Designing a nanobody against an Aha1-like protein

How can one binder suit a surface that mixes oily side chains with charged ones? Methionines and aromatic rings favor burial, while the carboxylates beside them need water or a polar partner. This is the problem posed by a site on the Activator of Hsp90 ATPase homologue 1/2-like C-terminal domain-containing protein from Actinomycetes.

Target sequence: MSHHPKESTVPVTSIDKNVDDHSIVVTSDFPAPVERIWQLWSDPRQLEQWWGPPTYPATVSDFDFVPGGRVGYFMTSPEGEKYGGLWTLDSIEAPHRLTFQDAFADDSGNPAEGMPVGTCVVELTERDGGTRMVTTTTYGSAEDLAKVVGMGMEEGLTGAIGQIDDILAAEAA

Starting nanobody (VHH): QLQLVESGGGLVQAGGSMRLSCAASRNTYFIYAGWHRQAPGKQRELVAKILIGEPDYADSVKGRFTISRDNTKNTVYLQMNSLKVEDTAVYYCAARRLFEAGLYWGQGTQVTVSS

Structure prediction before any mutation:
């Protein structure tokens, strides 16, 4: 058993949950320019490569990437079950900032009743030839935060973000 | 470790009803919950499941069985009506949190339907 640099959770450097704000903040560092990280969010075929954490690949079915637009997706479990998701885009300030609501989607692609909705802010900052990405997701209540944490959302998000390094490494080869 | 405990099985006459329960050993929010069954000499098969949307059922039980859950108690139920001899099986509860690779399984409860 060996000690790995930044362990197996690279590129994620911190995860901060704030019960009072009902938020989860994930900070990640990448050895790639801001414009490259932006493409991972703004191109549906690239988003599919990482948005679904390991063993739950994402499929992006609708991609209207403009303010007020919608992004529809689903993740497929190892048993073939589909878990729908929906972004409702608020603001897009390429290549640095993206805001949207992320909701579980029902079989019709609409927000699932009774499921938490997260308000997400993605911020990309240039740092010495690389990029720092900060994702802030805020829920409507402490109960909603507890529900998404209990479902494993924190582990899913960090697993998904961890796949970005594999994408970047494959390009450098 | 998440543990699942089934209850409610037993002997029932054909045409009767039975309700199975499955409780998680600790508070958690699972995204998948389901019931499977295994009859003697047969492979385990899905009976009913709940995901985000509408419950889904095997064709052989549609209209007779109803899956439901109480997320505040981390409990899932299977209401079985109009039971038939061919429903005789060991019934297993299955569940997991989002993004887990496998299912957690209960130990199973025997349901025996007599003619």
């Amino acid at each position: 058993m060996s000690h790995h640099p930044k362990e197996s959770t690279v590129p994620v450097t911190s995860i901060d949950k704030n019960v009072d704000d009902h938020s989860i903040v994930v900070t990640s560092d990448f050895p790639a320019p801001v414009e490259r990280i932006w493409q991972l969010w703004s191109d549906p075929r690239q988003l599919e490569q990482w948005w679904g954490p390991p063993t739950y690949p994402a499929t992006v079915s609708d991609f209207d990437f403009v303010p007020g637009g919608r992004v529809g997706y689903f993740m497929t479990s190892p048993e073939g079950e589909k878990y729908g998701g929906l972004w409702t885009l608020d603001s897009i300030e390429a290549p640095h900032r993206l805001t949207f609501q992320d909701a579980f989607a029902d079989d019709s692609g609409n927000p699932a009743e009774g499921m938490p909705v997260g308000t997400c802010v993605v911020e990309l900052t240039e740092r010495d030839g690389g990029t720092r990405m900060v994702t802030t997701t805020t829920y409507g209540s402490a109960e909603d935060l507890a529900k998404v944490v209990g479902m494993g959302m924190e582990e899913g998000l960090t697993g998904a973000i961890g796949q970005i390094d594999d994408i970047l490494a494959a390009e450098a080869a | 470790q998440l543990q699942l405990v089934e209850s409610g099985g037993g002997l029932v006459q054909a045409g009767g009803s039975m309700r199975l329960s499955c409780a998680a050993s600790r508070n958690t929010y699972f995204i998948y919950a389901g019931w499977h069954r295994q009859a003697p000499g047969k492979q385990r098969e899905l009976v009913a499941k709940i995901l985000i949307g509408e419950p889904d059922y095997a064709d052989s039980v549609k209209g007779r069985f109803t899956i439901s859950r109480d997320n505040t108690k981390n409990t899932v139920y299977l209401q079985m009506n109009s039971l038939k001899v061919e429903d005789t099986a060991v019934y297993y509860c299955a569940a997991r949190r989002l993004f887990e690779a496998g299912l957690y399984w209960g130990q199973g409860t025997q349901v025996t339907v007599s003619s």

All structures and binding effects here are model predictions, so experiments might show something different. Residues are numbered sequentially along each chain, not by an antibody scheme. Every swap is in the binder, whose binding loops are CDR1, CDR2 and CDR3.

1. Problem: What happens when p.Arg97Gly removes a side chain from CDR3? Solution: The design is inferior to the start by the score, and the swap is dropped. Binder Arg97 forms a salt bridge with target Glu155, rests against Met151 and hydrogen-bonds to the backbone of Val149 and Gly150. The glycine variant has no reliable modelled placement, plausibly because it loses these side-chain contacts and loosens the loop.

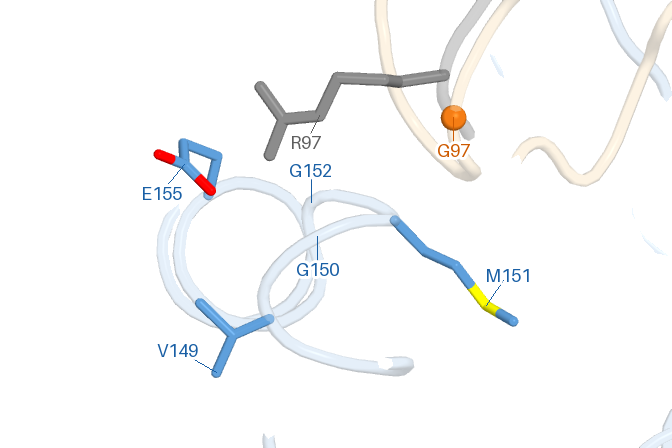
The p.Arg97Gly swap, old residue in gray and new in orange, with target Val149, Gly150, Met151 and Glu155 in blue. Dashes in these pictures mark polar contacts in a single prediction; the discussion ignores those that don't recur across predictions.

2. Problem: How does p.Tyr32Arg in CDR1 fare? Solution: It is superior by the score, giving the best design so far. The tyrosine only leans on target Glu81, whereas arginine forms a salt bridge with it, which probably explains the gain. Elsewhere, binder Tyr29 gains a backbone-to-backbone hydrogen bond with target Gly150, and binder Arg97 loses its bond to target Val149.

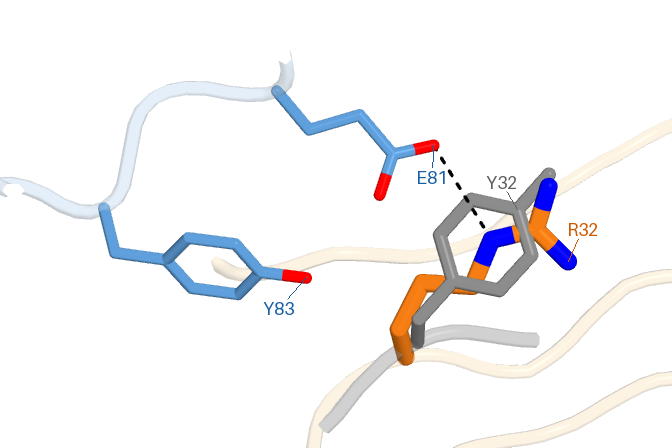
The p.Tyr32Arg swap beside target Glu81 and Tyr83.

3. Problem: What comes of pairing p.Ile31Met in CDR1 with p.Arg97Glu in CDR3? Solution: By the score the pair is far inferior, and neither swap is kept. Binder Ile31 lies against target Tyr83 and Met151, but the variant cannot be placed reliably enough to compare contacts. Glutamate at binder position 97 would face target Glu155 with a like charge, a likely penalty, although the methionine may contribute.

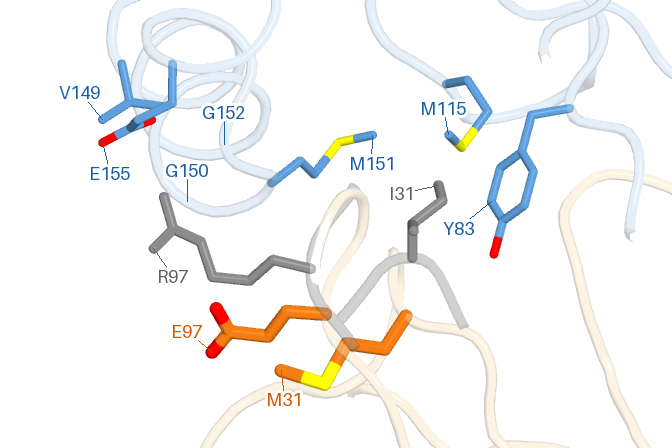
Swaps p.Arg97Glu and p.Ile31Met with target Tyr83, Met115, Met151 and Glu155.

4. Problem: What do p.Thr28Tyr and p.Tyr29Val do in CDR1? Solution: The design is about level with the best design so far, which stays. Binder position 28 gives up its hydrogen bond to the backbone of target Gly150 and finds no lasting partner. Binder Val29 still touches target Lys147 and Met151 but lacks the tyrosine's contacts with Gly150, and binder Leu98 stops packing against Met151. The links from CDR1 to this target glycine therefore seem dispensable.

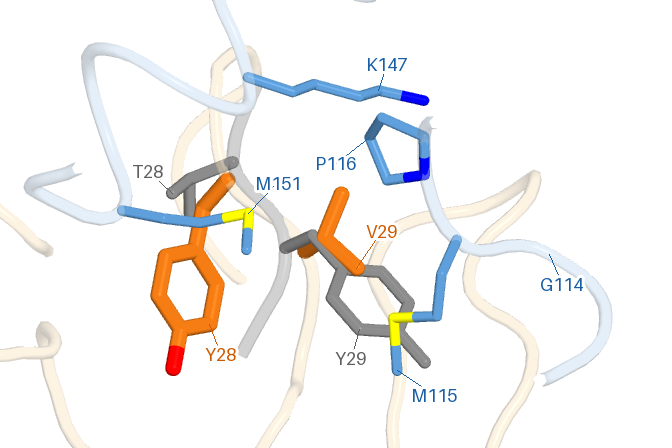
Swaps p.Tyr29Val and p.Thr28Tyr near target Met115, Lys147 and Met151, with the old binder laid onto the new pose.

5. Problem: Where do p.Gly53Glu and p.Glu54Arg in CDR2 lead, together with p.Arg96Lys in CDR3? Solution: The score is essentially unchanged, and the swaps are set aside. Both original CDR2 residues merely graze target Asp107; now binder Arg54 forms a salt bridge with it, while binder Glu53, Tyr29 and Ile52 reach target Met115. Binder Lys96 keeps the arginine's links to target Tyr56 and Glu79 but loses those to Tyr83 and Glu81. Gains and losses may cancel.

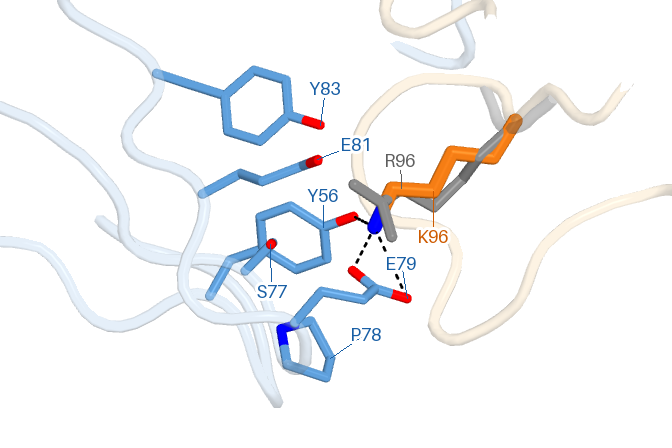
The p.Arg96Lys swap among target Tyr56, Glu79, Glu81 and Tyr83.

6. Problem: What is the effect of p.Leu51Asp in CDR2 with p.Leu98Ile in CDR3? Solution: This design is inferior by the score and is discarded. Binder Leu51 rests on target Glu81 and Tyr83, and aspartate keeps the ring contact but brings a negative charge close to Glu81. Binder Ile98 retains the leucine's contacts with target Phe104 and Met151 but loses Tyr83, while binder Ile31 loses Met151. Repulsion and poorer packing are both plausible causes.

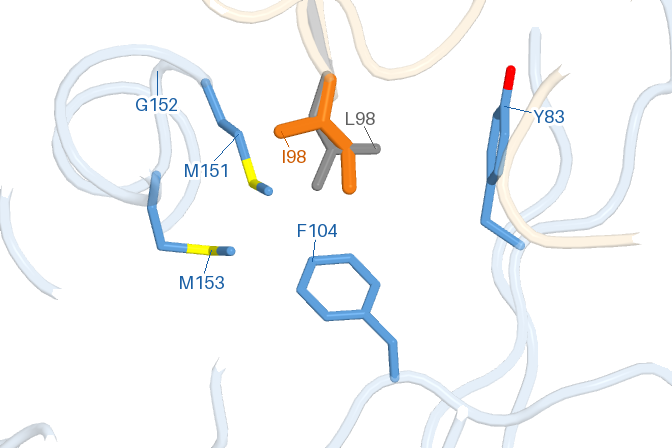
The p.Leu98Ile swap with target Tyr83, Phe104, Met151 and Met153.

7. Problem: How do p.Gly53Asn and p.Arg96Tyr compare with the best design so far? Solution: They roughly tie with it and are not adopted. Binder Tyr96 rests against target Glu79, giving up salt bridges to Glu79 and Glu81 and hydrogen bonds to Tyr56 and Tyr83. Binder Asn53 bonds to the backbone of target Glu113, binder Ile31 reaches target Met115, and binder Glu54 approaches the like charge of target Asp107. Either the new contacts compensate, or the arginine matters less than its network suggests.

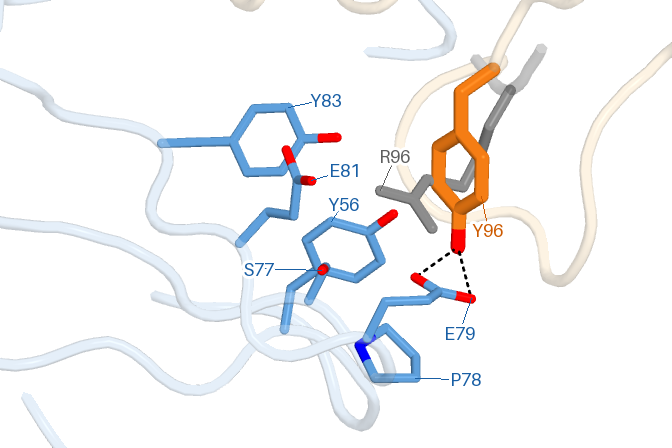
The p.Arg96Tyr swap among target Tyr56, Glu79, Glu81 and Tyr83.

8. Problem: What follows from p.Tyr29Gln and p.Arg32Val in CDR1, plus p.Glu100Trp in CDR3? Solution: The result is far inferior by the score, so all three are dropped. No dependable pose emerges. The swaps put at risk binder Tyr29's packing on the target helix at Lys147 to Met151, binder Arg32's salt bridge to target Glu81, and binder Glu100's backbone hydrogen bond to target Tyr56. Their separate costs are unknown.

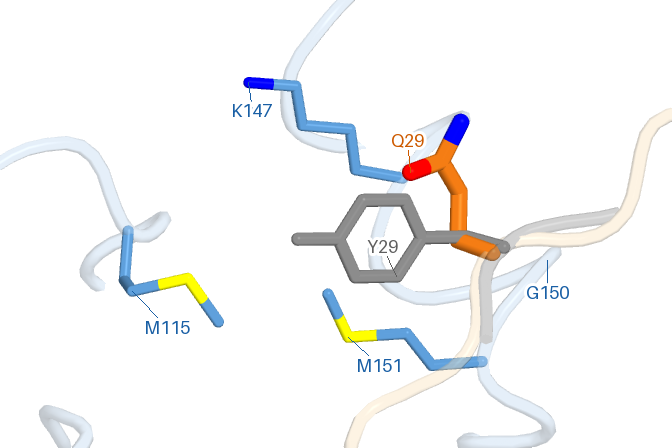
The p.Tyr29Gln swap beside target Met115, Lys147, Gly150 and Met151.

9. Problem: What about p.Ala101Glu and p.Leu103Phe, late in CDR3? Solution: Superior by the score, this becomes the best design so far. The old side chains have little contact with the target, whereas binder Glu101 lies against target Thr55 and binder Phe103 against target Glu79. Binder Leu98 also reaches target Met153. The broader packing apparently outweighs the links lost from binder Thr28 to target Gly150 and from binder Arg96 to target Glu81 and Tyr83, though neither swap can be credited alone.

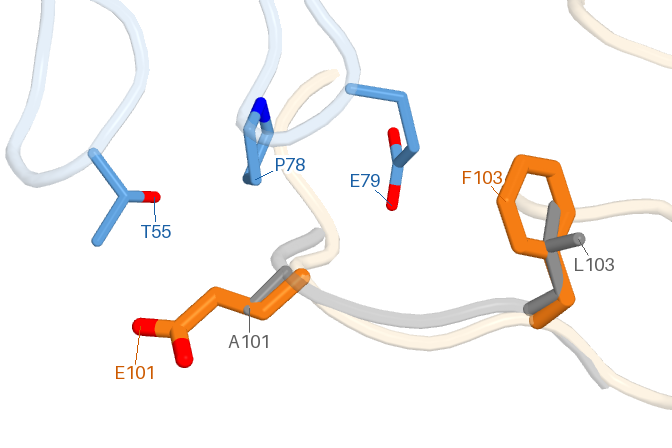
Swaps p.Ala101Glu and p.Leu103Phe with target Thr55, Pro78 and Glu79.

10. Problem: How does the neutral amide of p.Arg32Gln perform? Solution: It is inferior by the score, so arginine stays. Glutamine trades the salt bridge with target Glu81 for a hydrogen bond to Tyr83. Binder Arg96 also bonds to that tyrosine, while binder Phe103 leaves target Glu79. This lone swap suggests that polarity cannot substitute for positive charge here.

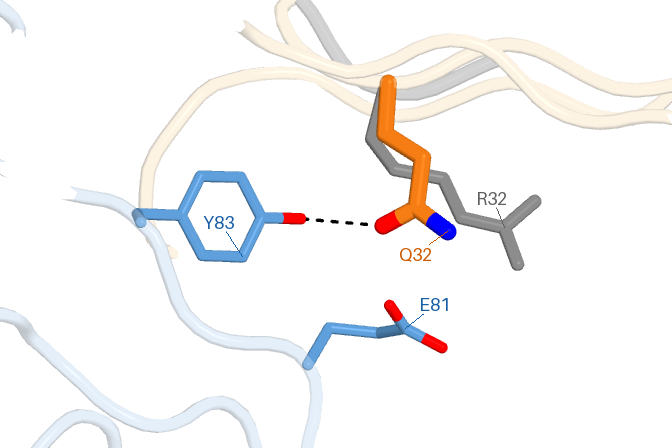
The p.Arg32Gln swap beside target Glu81 and Tyr83.

11. Problem: What do p.Arg96Trp, p.Leu98Trp and p.Phe99Glu do to CDR3? Solution: They give a design far inferior by the score, and none is kept. In the best design so far, binder Leu98 nestles among target Tyr83, Phe104, Met151 and Met153, and binder Phe99 among target Pro53, Tyr56, Met75 and Gly156. The variant has no trustworthy pose. Crowding, a charge in an oily pocket and the loss of binder Arg96's salt bridge to target Glu79 could all contribute.

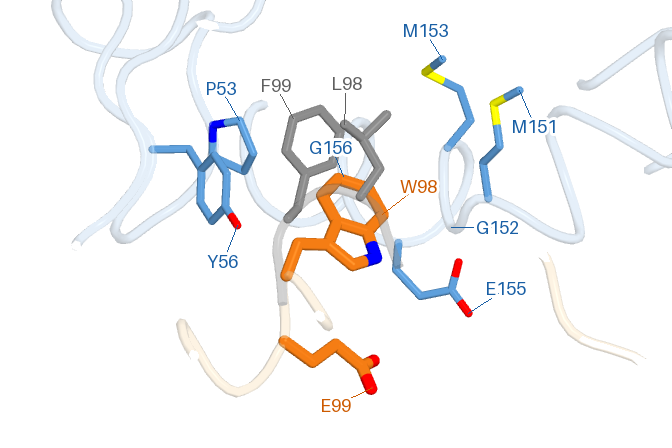
Swaps p.Leu98Trp and p.Phe99Glu near target Pro53, Tyr56, Met151 and Met153, with the variant laid onto the earlier design's pose.

12. Problem: Where does a design with p.Arg32His, p.Leu51Val and p.Phe103Val stand? Solution: By the score it is inferior, and it is set aside. Binder His32 touches target Glu81 and hydrogen-bonds to Tyr83 but makes no salt bridge. Binder Val51 touches both too, while binder Val103 loses target Glu79. Binder Arg97 and Leu98 also stop packing against target Met151, so lost charge pairing and thinner packing may share the blame.

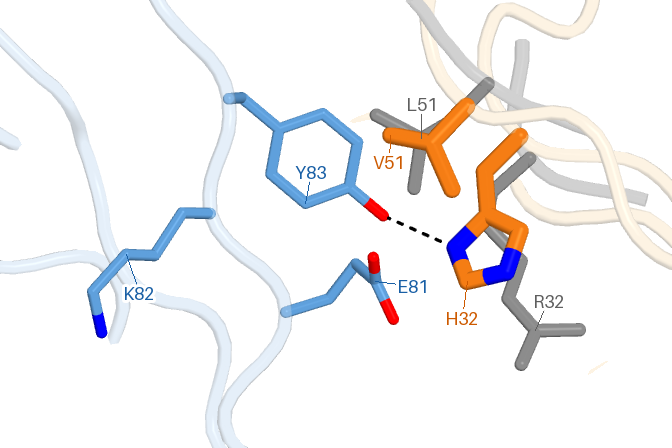
Swaps p.Leu51Val and p.Arg32His with target Glu81, Lys82 and Tyr83.

13. Problem: What results from p.Arg32Tyr alongside p.Leu51Ile and p.Ile52Val in CDR2? Solution: The combination is far inferior by the score and goes no further. Tyrosine again offers target Glu81 packing without a salt bridge. Binder Ile51 adds contact with that glutamate, while the shorter binder Val52 keeps target Phe104 but exchanges Tyr83 for Met115. Binder Leu98 loses target Met153, and binder Glu54 nears the like charge of target Asp107. The missing arginine probably explains part of the drop.

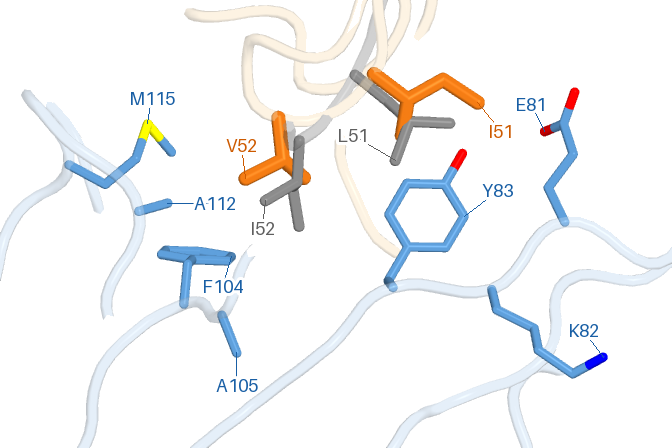
Swaps p.Ile52Val and p.Leu51Ile with target Glu81, Tyr83, Phe104 and Met115.

14. Problem: How do p.Ile31Val, p.Leu51Ile and p.Glu54Arg fare together? Solution: The design is superior by the score, and all three are carried forward. Binder Val31 keeps target Phe104 and Met151 while exchanging Met115 for Tyr83, and binder Ile51 touches target Glu81 as well as Tyr83. Binder Arg54 replaces an acid near target Asp107 with a salt bridge and bonds to the backbone of Lys82, and binder Arg96 regains its bridge to target Glu81. Better charge matching may help, but p.Glu54Arg also appears in a tied design and p.Leu51Ile in a far inferior one, so credit belongs to the combination.

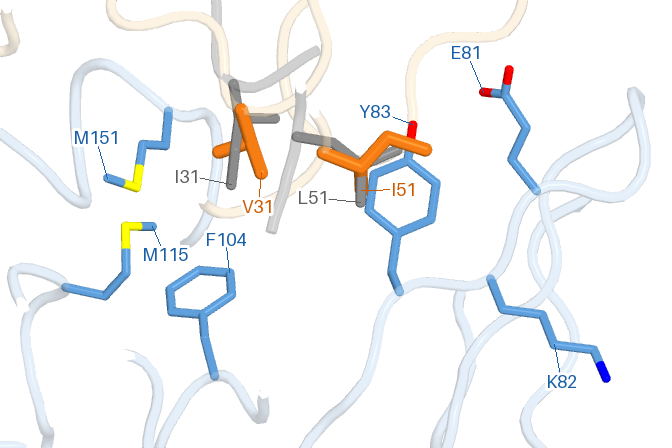
Swaps p.Ile31Val and p.Leu51Ile with target Glu81, Tyr83, Phe104 and Met151.

15. Problem: What happens with p.Ile52Val, p.Arg96Thr and p.Arg97Tyr? Solution: This design is inferior by the score and is not kept. Binder Val52 again loses target Tyr83. Binder Thr96 and Tyr97 only brush the target, giving up the arginines' salt bridges to its Glu79, Glu81 and Glu155. Binder Leu98 shifts its packing from target Met151 and Met153 to Tyr56, and new contacts from binder Phe99 to target Thr55 and Gly152 apparently do not compensate.

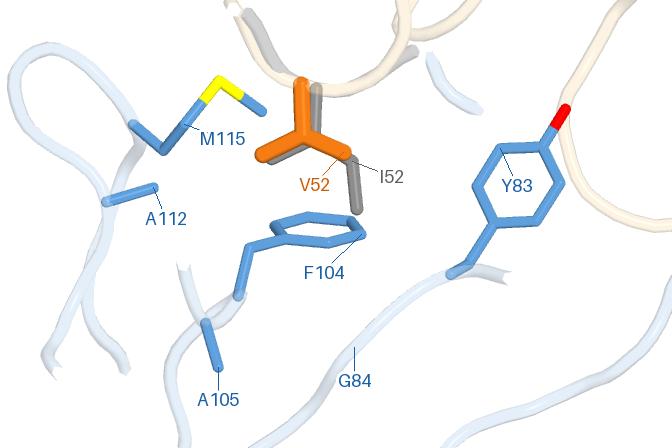
The p.Ile52Val swap with target Tyr83, Phe104 and Met115.

The overall best is design 14, far superior to the start by the score and with a confidently predicted interface. It carries p.Ile31Val, p.Tyr32Arg, p.Leu51Ile, p.Glu54Arg, p.Ala101Glu and p.Leu103Phe.

Final sequence: QLQLVESGGGLVQAGGSMRLSCAASRNTYFVRAGWHRQAPGKQRELVAKIIIGRPDYADSVKGRFTISRDNTKNTVYLQMNSLKVEDTAVYYCAARRLFEEGFYWGQGTQVTVSS

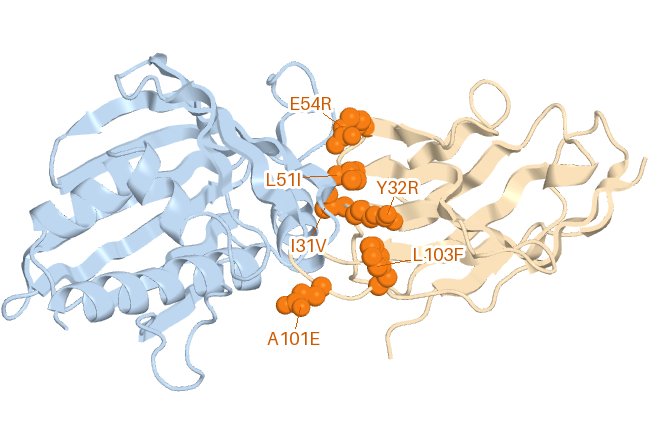
The whole final complex, target pale blue and binder pale orange, with side chains that differ from the start as orange spheres.

What, then, does this target want? The predictions favor a hydrophobic center bordered by positive charges. Binder Leu98 and Phe99 cover the target's methionines and aromatic rings, while aliphatic side chains at binder positions 31, 51 and 52 gather around target Tyr83 and Phe104. Binder Glu101 and Phe103, favored as a pair, extend the packing to target Thr55 and Glu79.

Single swaps most clearly support arginine at binder positions 32 and 97, facing target Glu81 and Glu155. Binder Arg54, opposite target Asp107, is favored in combination, while binder positions 28, 29, 53 and 96 tolerate some change. The predictions disfavor removing binder Arg32 or Arg97. Less certainly, because these swaps come in groups, they also disfavor acids at binder positions 51, 97 and 99, a shorter side chain at 52, and a differently shaped one at 98.